Substitutions in a nanobody against an Acinetobacter head decoration protein

The target is a head decoration protein from Acinetobacter, or possibly one domain of it. The site is rich in alanine and combines a helical face, a neighboring loop and short stretches of strand.

Target sequence: MVQTVTDSHSAVTDVIAWEVEGNHRPSRKNVTIAASQSLVNGQVIAFDGSGNVIKFSVQATNAAAGIYIGDPVVTGSGQTAQGVVIARDARFAEGKLAYASGVTAGEKTNAVTALAALNILPVRSA

The binder is a nanobody of 113 residues, numbered sequentially along its chain, as is the target.

Starting sequence: QVQLQESGGGLVQPGGSLRLSCAASGTTIRDLIMGWYRQAPGKERELVASIYPGDVTFYAESVEGRFTISRDNVKNTLYLQMNSLKPEDTAMYYCRDLYDMSWGQGTQVTVSS

Predicted structure:
Amino acid sequence: MVQTVTDSHSAVTDVIAWEVEGNHRPSRKNVTIAASQSLVNGQVIAFDGSGNVIKFSVQATNAAAGIYIGDPVVTGSGQTAQGVVIARDARFAEGKLAYASGVTAGEKTNAVTALAALNILPVRSA
Amino acid sequence: QVQLQESGGGLVQPGGSLRLSCAASGTTIRDLIMGWYRQAPGKERELVASIYPGDVTFYAESVEGRFTISRDNVKNTLYLQMNSLKPEDTAMYYCRDLYDMSWGQGTQVTVSS
Repeated sequence: MVQTVTDSHSAVTDVIAWEVEGNHRPSRKNVTIAASQSLVNGQVIAFDGSGNVIKFSVQATNAAAGIYIGDPVVTGSGQTAQGVVIARDARFAEGKLAYASGVTAGEKTNAVTALAALNILPVRSA
Repeated sequence: QVQLQESGGGLVQPGGSLRLSCAASGTTIRDLIMGWYRQAPGKERELVASIYPGDVTFYAESVEGRFTISRDNVKNTLYLQMNSLKPEDTAMYYCRDLYDMSWGQGTQVTVSS
């Protein structure tokens, strides 16, 4: 008998198949999310010039640097929030990353290439 | 503590070249995402080039084909080779790892006839 767990929410494990835990180079990084952002579990992110998390959109101007994990978060004008991203050494389910509206297939490929350079690599969804 | 020191800026004519350097101490840049940012007067800082572990690089559209980011892991130094400089490249240039929230002094690049 195959057990299948279906969750109406996008849980972290729907996106992240494997990560490094503990106190030596863990995959997760605590971050500040910039104002005027709307992030969902699996959102590809970049850092702005203040070191705050923004949505990835174009690799040339906001370098893909990780994957947001957790509950959906929305920040307003002038508002920041705390969150967690996968910043290194992880595996994500192929096809489960979220992108900002309008991100092209080429830019998604650029983002995956950038994430692969951080040892954040796709695995097939089961 | 991590310290990054930019150098190599100066005054240059349009079409000229400069090579910026960023000496790092307190960290090894080999495994970091490193970037060059610039800030022109009255504008926000913008990323112009980034380099990932394994030397995967990306460039802002405005500098693609003219600027080259590189690093020397033995000297622990990041570089930006800037060719075919234009007046719009005039700015203060900064290096950082992409996670750092602090900015140093930078190095001024001025492109004018």

All structures and outcomes here come from computer prediction, and none has been measured.

At the start, the binder's CDR2 loop meets the target's helix at Ala114, Ala117 and Leu118, while Ile33 in CDR1 rests on target Ala65 and Leu118. From CDR3, Tyr99 reaches target Lys29 and Phe47, and Met101 reaches target Gly51. Framework Tyr37 lies against target Gly49. Each trial is compared with the reference, the best design so far, which is initially this one.

Trial 1 makes Y52N in CDR2, and predicted binding is greatly reduced. The binder's Tyr52 lies across target Ala63, Ala114, Ala117 and Leu118 and hydrogen bonds to the backbone of Ala64. The variant has no reliable pose, so its contacts cannot be read. Asparagine is probably too short and polar to cover this nonpolar patch.

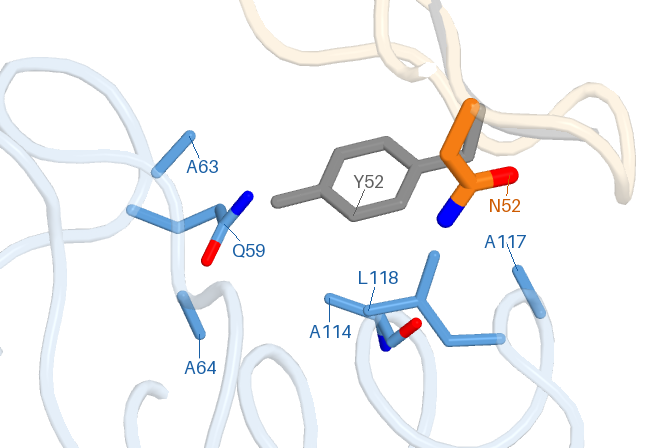
Y52N laid onto the reference pose near target Ala64, Ala114 and Leu118, with the old side chain gray, the new one orange and target residues blue. The close-ups each come from a single predicted structure, whose polar contacts are dashed; only those that persist from model to model count as bonds in the text.

Trial 2 combines Y52P+P53F+V56Y+Y59E, all in CDR2, and is predicted to be very harmful. Besides Tyr52, it replaces the binder's Pro53, which touches target Leu118, Val56, which touches Ala117, and Tyr59, which only grazes Ala60. The complex is no longer modelled convincingly. Losing Tyr52 could be enough, but the effects cannot be separated.

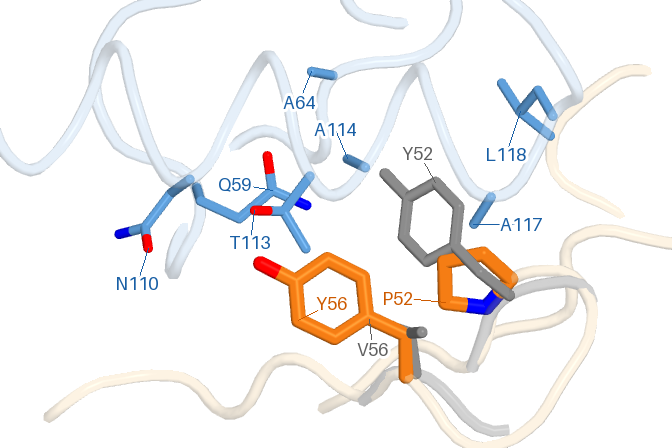
Y52P and V56Y laid onto the reference pose near target Thr113, Ala114, Ala117 and Leu118.

With P53A in trial 3, predicted binding is much weaker. The binder's Pro53 sits against target Leu118, whereas the alanine variant finds no dependable placement. Proline offers a nonpolar ring and restricts the backbone, so it may both cover the leucine and hold CDR2 in shape.

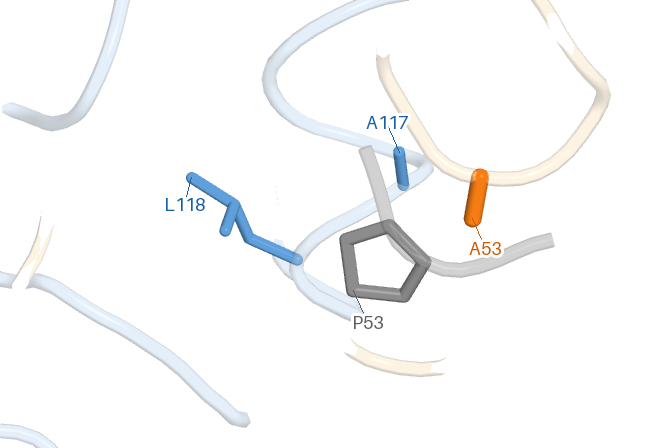
P53A beside target Ala117 and Leu118.

Trial 4 tries Y52L, which sharply reduces predicted binding and leaves the pose uncertain. Leucine keeps the binder's position 52 hydrophobic, but has neither a flat ring to spread over the target's alanines nor a hydroxyl for the Ala64 backbone. Hydrophobicity alone appears insufficient.

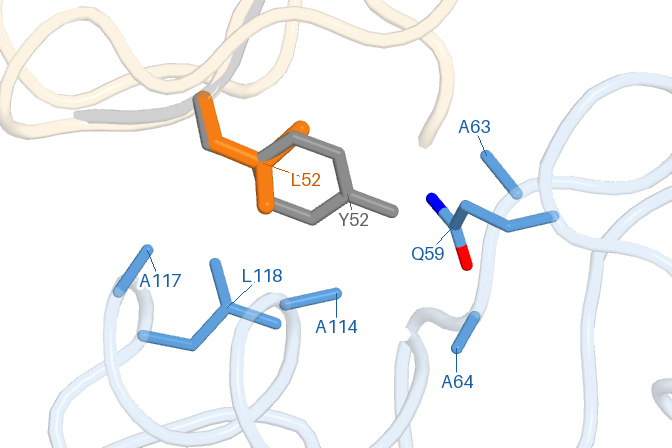
Y52L laid onto the reference pose near target Ala63, Ala64, Ala114 and Leu118.

In trial 5, P53A+V56I+Y59F+Y99Q makes predicted binding far weaker. The changes at binder positions 56 and 59 are conservative, but the set also removes Pro53 from target Leu118 and the Tyr99 ring from target Lys29 and Phe47. No trustworthy pose emerges. P53A is damaging by itself, so little can be learned about the others.

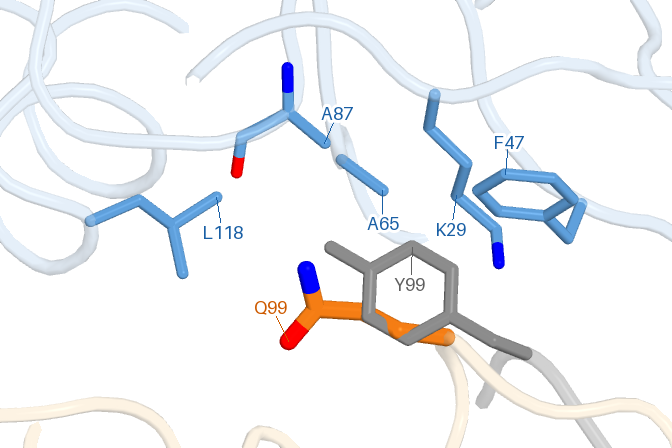
Y99Q laid onto the reference pose near target Lys29, Phe47 and Ala87.

Trial 6 introduces D31N+P53L+V56K+Y99V, with a large loss in predicted binding. The binder's Asp31 in CDR1 has no consistent partner, while the other replaced residues meet target Leu118, Ala117, Lys29 and Phe47. A charge facing the alanine or the loss of either ring could be costly, but the pose is unresolved and no single cause stands out.

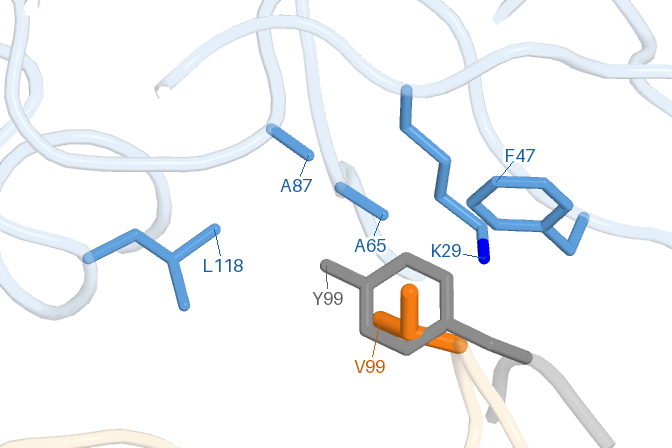
Y99V laid onto the reference pose near target Lys29, Phe47 and Ala65.

Y99R, in trial 7, is predicted to be strongly harmful. The binder's Tyr99 lies against target Phe47 and Lys29, whose long hydrocarbon stem can suit an aromatic ring. The arginine variant cannot be placed with confidence. It may fit this space poorly, and it would bring a positive charge close to the lysine.

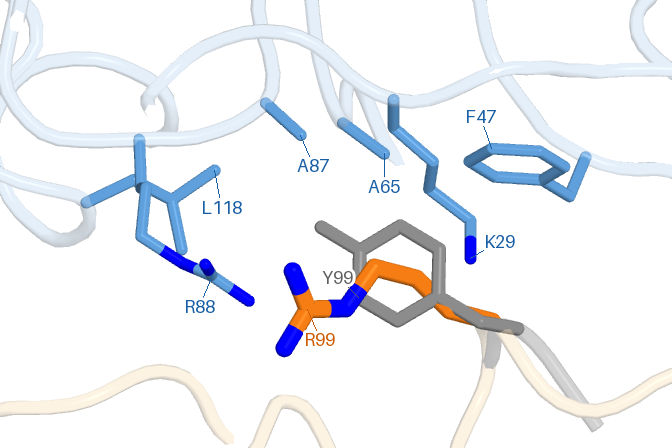
Y99R laid onto the reference pose near target Lys29, Phe47 and Arg88.

Trial 8 makes S50Y in CDR2, and predicted binding falls steeply. The binder's Ser50 has no lasting contact with the target, yet the tyrosine variant lacks a reliable pose. Lost contacts do not explain this, though a large ring might crowd its neighbors.

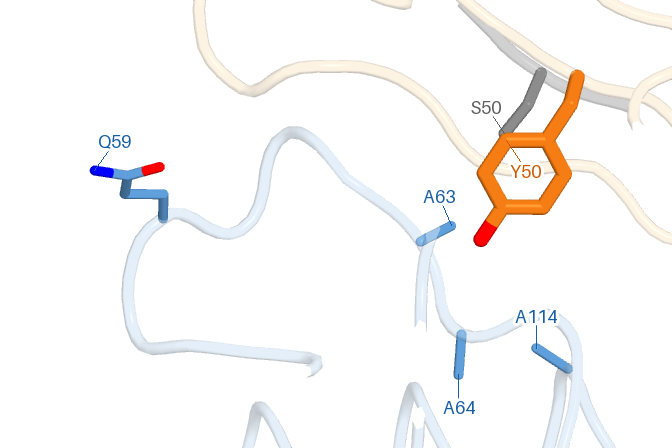
S50Y near target Gln59, Ala63, Ala64 and Ala114.

For R96Q in trial 9, predicted binding is greatly reduced. The binder's Arg96, at the base of CDR3, has no persistent target partner in the reference, and the variant's placement is uncertain. The contacts offer no explanation, although arginine may support the loop or complement the nearby target Asp48.

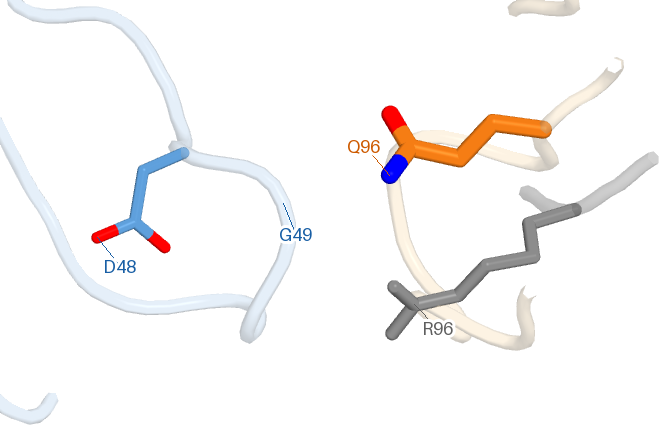
R96Q near target Asp48 and Gly49.

Trial 10 makes F58Y in CDR2, and predicted binding is improved. The binder's Phe58 touches target Ala114, whereas Tyr58 rests on Ala63. Binder Tyr52 gains a hydrogen bond to the Ala63 backbone and framework Leu47 meets target Thr61, while binder Val56 loses its hold on Ala117. The added hydroxyl may suit the more polar surroundings of the target's loop, letting the binder settle against it. This variant becomes the reference.

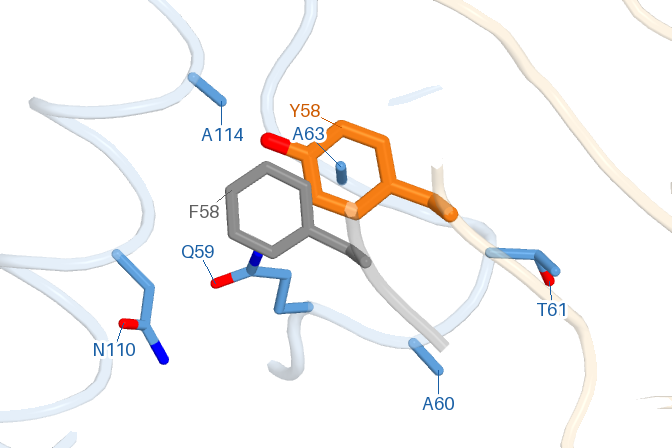
F58Y near target Thr61, Ala63 and Ala114.

L98F in CDR3, trial 11, is predicted to be very harmful. In the reference, the binder's Leu98 leans on target Phe47. Pairing aromatic rings can be favorable, but this variant yields no credible complex. The larger, stiffer side chain may not fit among its present neighbors.

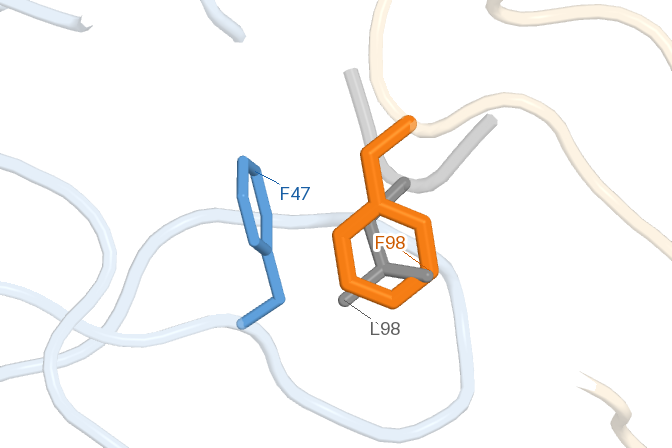
L98F laid onto the reference pose beside target Phe47.

Trial 12 tests R96Y, and predicted binding is much weaker. The binder's Arg96 now brushes target Ser50 and Gly51, and with tyrosine the pose becomes doubtful. Such light contacts hardly account for the loss. Since glutamine also fares badly, arginine's charge or reach may matter.

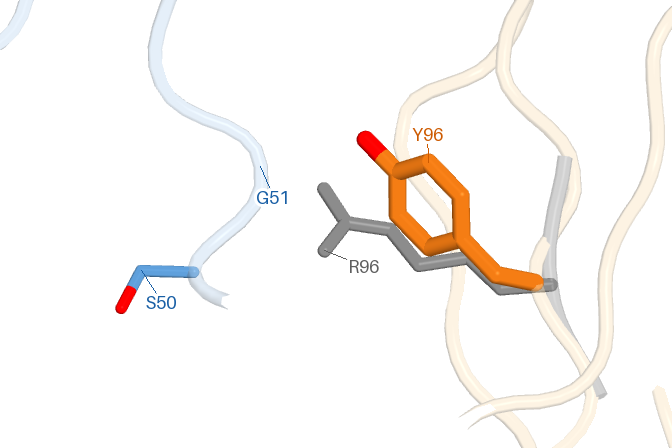
R96Y laid onto the reference pose near target Ser50 and Gly51.

Trial 13 makes Y99W, which greatly reduces predicted binding. In this reference the binder's Tyr99 nestles among target Lys29, Val31, Phe47, Val85 and Ala87 and hydrogen bonds to the backbone of Ala65. The variant has no settled pose. Tryptophan is aromatic but wider and lacks the hydroxyl, so it probably cannot occupy the pocket in the same way.

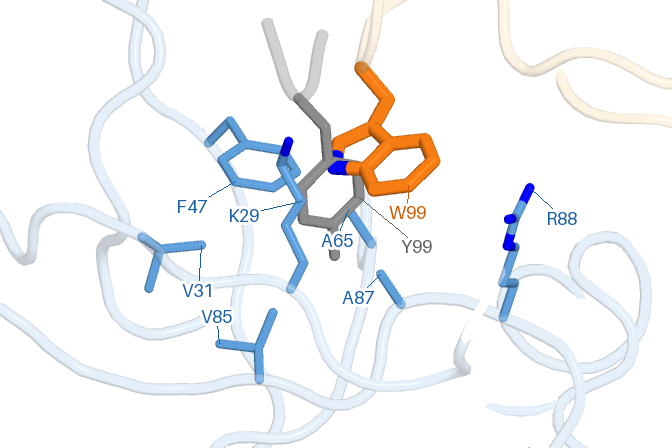
Y99W among target Lys29, Val31, Phe47, Ala65, Val85 and Ala87.

The set I33W+Y52I+P53F+Y99K, in trial 14, is predicted to be severely harmful. The binder's Ile33, Tyr52 and Pro53 all converge on target Leu118, so that surface is remodelled just as a lysine replaces Tyr99 beside target Lys29. Both tyrosines' hydrogen bonds are given up. No clear pose remains, and the blame cannot be assigned to one substitution.

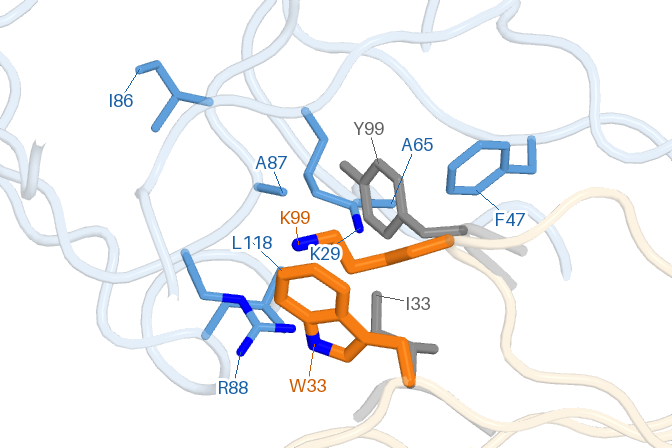
Y99K and I33W laid onto the reference pose near target Lys29, Phe47, Ala65 and Leu118.

Trial 15 makes Y52L on the reference carrying F58Y, and predicted binding is again far weaker. Here the binder's Tyr52 hydrogen bonds to the backbone at target Ala63 and Ala64 while covering the helix. Leucine's side chain cannot form such bonds, and the variant is not placed reliably. The need for tyrosine seems to hold in both backgrounds.

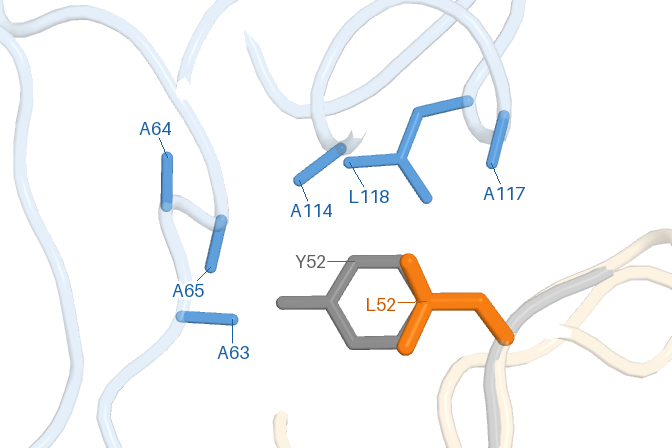
Y52L laid onto the reference pose near target Ala63, Ala64, Ala117 and Leu118.

V56L, in trial 16, is predicted to be helpful. The binder's Val56 only skims target Ala117, whereas Leu56 makes firm contact with Thr113 on the same helix. Leucine extends one carbon farther, which probably closes a gap with nonpolar surface. The reference now carries V56L+F58Y.

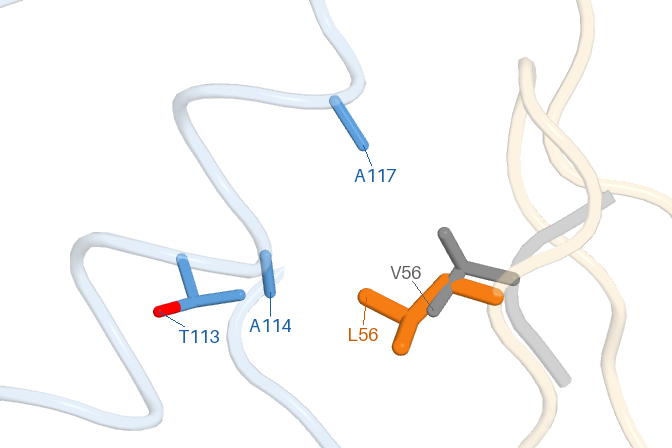
V56L beside target Thr113, Ala114 and Ala117.

Trial 17 makes the reversion Y58F, and predicted binding is reduced. The binder's Phe58 keeps the contact that Tyr58 has with target Ala63 and adds Ala114, while binder Ala60 comes to touch target Thr61. These gains do not explain the result, and they show that extra contacts need not mean stronger predicted binding. The hydroxyl appears useful in this pose, and Tyr58 stays.

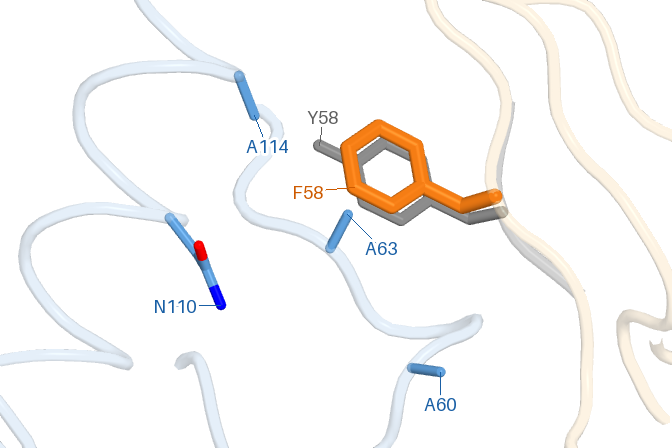
Y58F near target Ala60, Ala63, Asn110 and Ala114.

With Y99D in trial 18, predicted binding drops a long way. The binder loses the ring that fills the pocket by target Val31, Phe47 and Val85, along with its hydrogen bond to the Ala65 backbone, and the pose becomes unreliable. Aspartate could in principle pair with target Lys29, but it is probably too small and too costly to bury here.

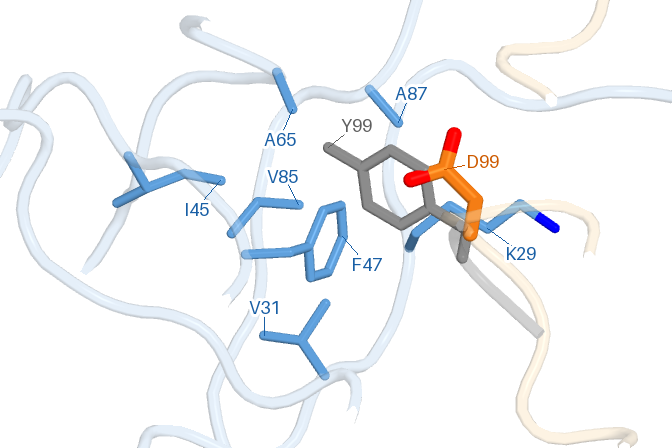
Y99D laid onto the reference pose near target Lys29, Val31, Phe47 and Val85.

Trial 19 combines I33L+Y58F+L98F+Y99W, and predicted binding is stronger. The pose shifts. The binder's Trp99 lies against target Lys29, Ala87 and Arg88, and its backbone hydrogen bonds to Lys29. It gives up tyrosine's contacts with target Val31, Phe47 and Val85 and the bond to Ala65. Binder Phe98 takes over from leucine against target Phe47, Leu33 keeps target Ala65 but leaves Leu118, and the ring at binder position 58 moves from target Ala63 to Gln59 and Asn110.

Elsewhere, binder Arg96 gains a hydrogen bond to the backbone of target Asp48. Binder Tyr52 gains one to target Gln59 and no longer lies against Ala63, which binder Leu47 now touches. Binder Tyr37 leaves target Gly49. Y58F, L98F and Y99W are each predicted to be harmful alone, although the latter two were tested before V56L. The shifted pose may make room for the larger rings, but no single substitution can take the credit. The whole set is kept.

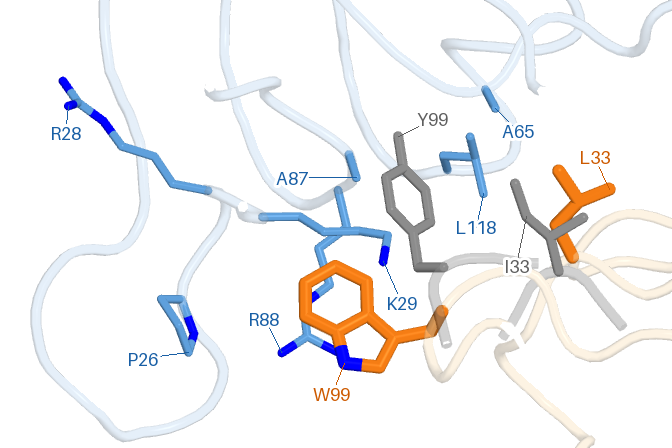
Y99W and I33L near target Lys29, Ala65, Ala87, Arg88 and Leu118.

This design is the best overall, with a confidently modelled interface and predicted binding far stronger than at the start. It carries I33L+V56L+L98F+Y99W, with position 58 back at its original phenylalanine.

Final sequence: QVQLQESGGGLVQPGGSLRLSCAASGTTIRDLLMGWYRQAPGKERELVASIYPGDLTFYAESVEGRFTISRDNVKNTLYLQMNSLKPEDTAMYYCRDFWDMSWGQGTQVTVSS

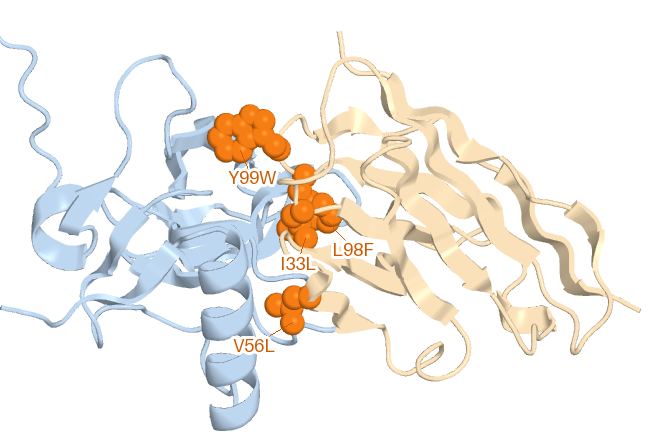
The whole final complex, with the target pale blue, the binder pale orange and side chains that differ from the start as orange spheres.

Against this target, the predictions favor nonpolar cover for the helix and hydrogen bonds to exposed backbone. On the binder, that means tyrosine at 52 to span target Ala114, Ala117 and Leu118 and bond to Ala64, proline at 53 against Leu118, and leucine at 56 to reach Thr113. Binder Leu33, Leu47 and an aromatic ring at 58 meet the target from Gln59 to Ala65. Tyrosine is preferred at 58 in the earlier pose, while phenylalanine serves in the shifted one.

In CDR3, the predictions favor arginine at 96, which finally bonds to the backbone of target Asp48 and Gly49, hydrophobic side chains at 98 and 101 against target Phe47, and an aromatic ring at 99 beside target Lys29. They disfavor replacing the binder's Tyr52, Pro53 or Arg96, putting a bulky ring at 50, or placing a charge at 99. Larger rings at 98 and 99 are favored only within the final combination, so they are best treated as part of that set.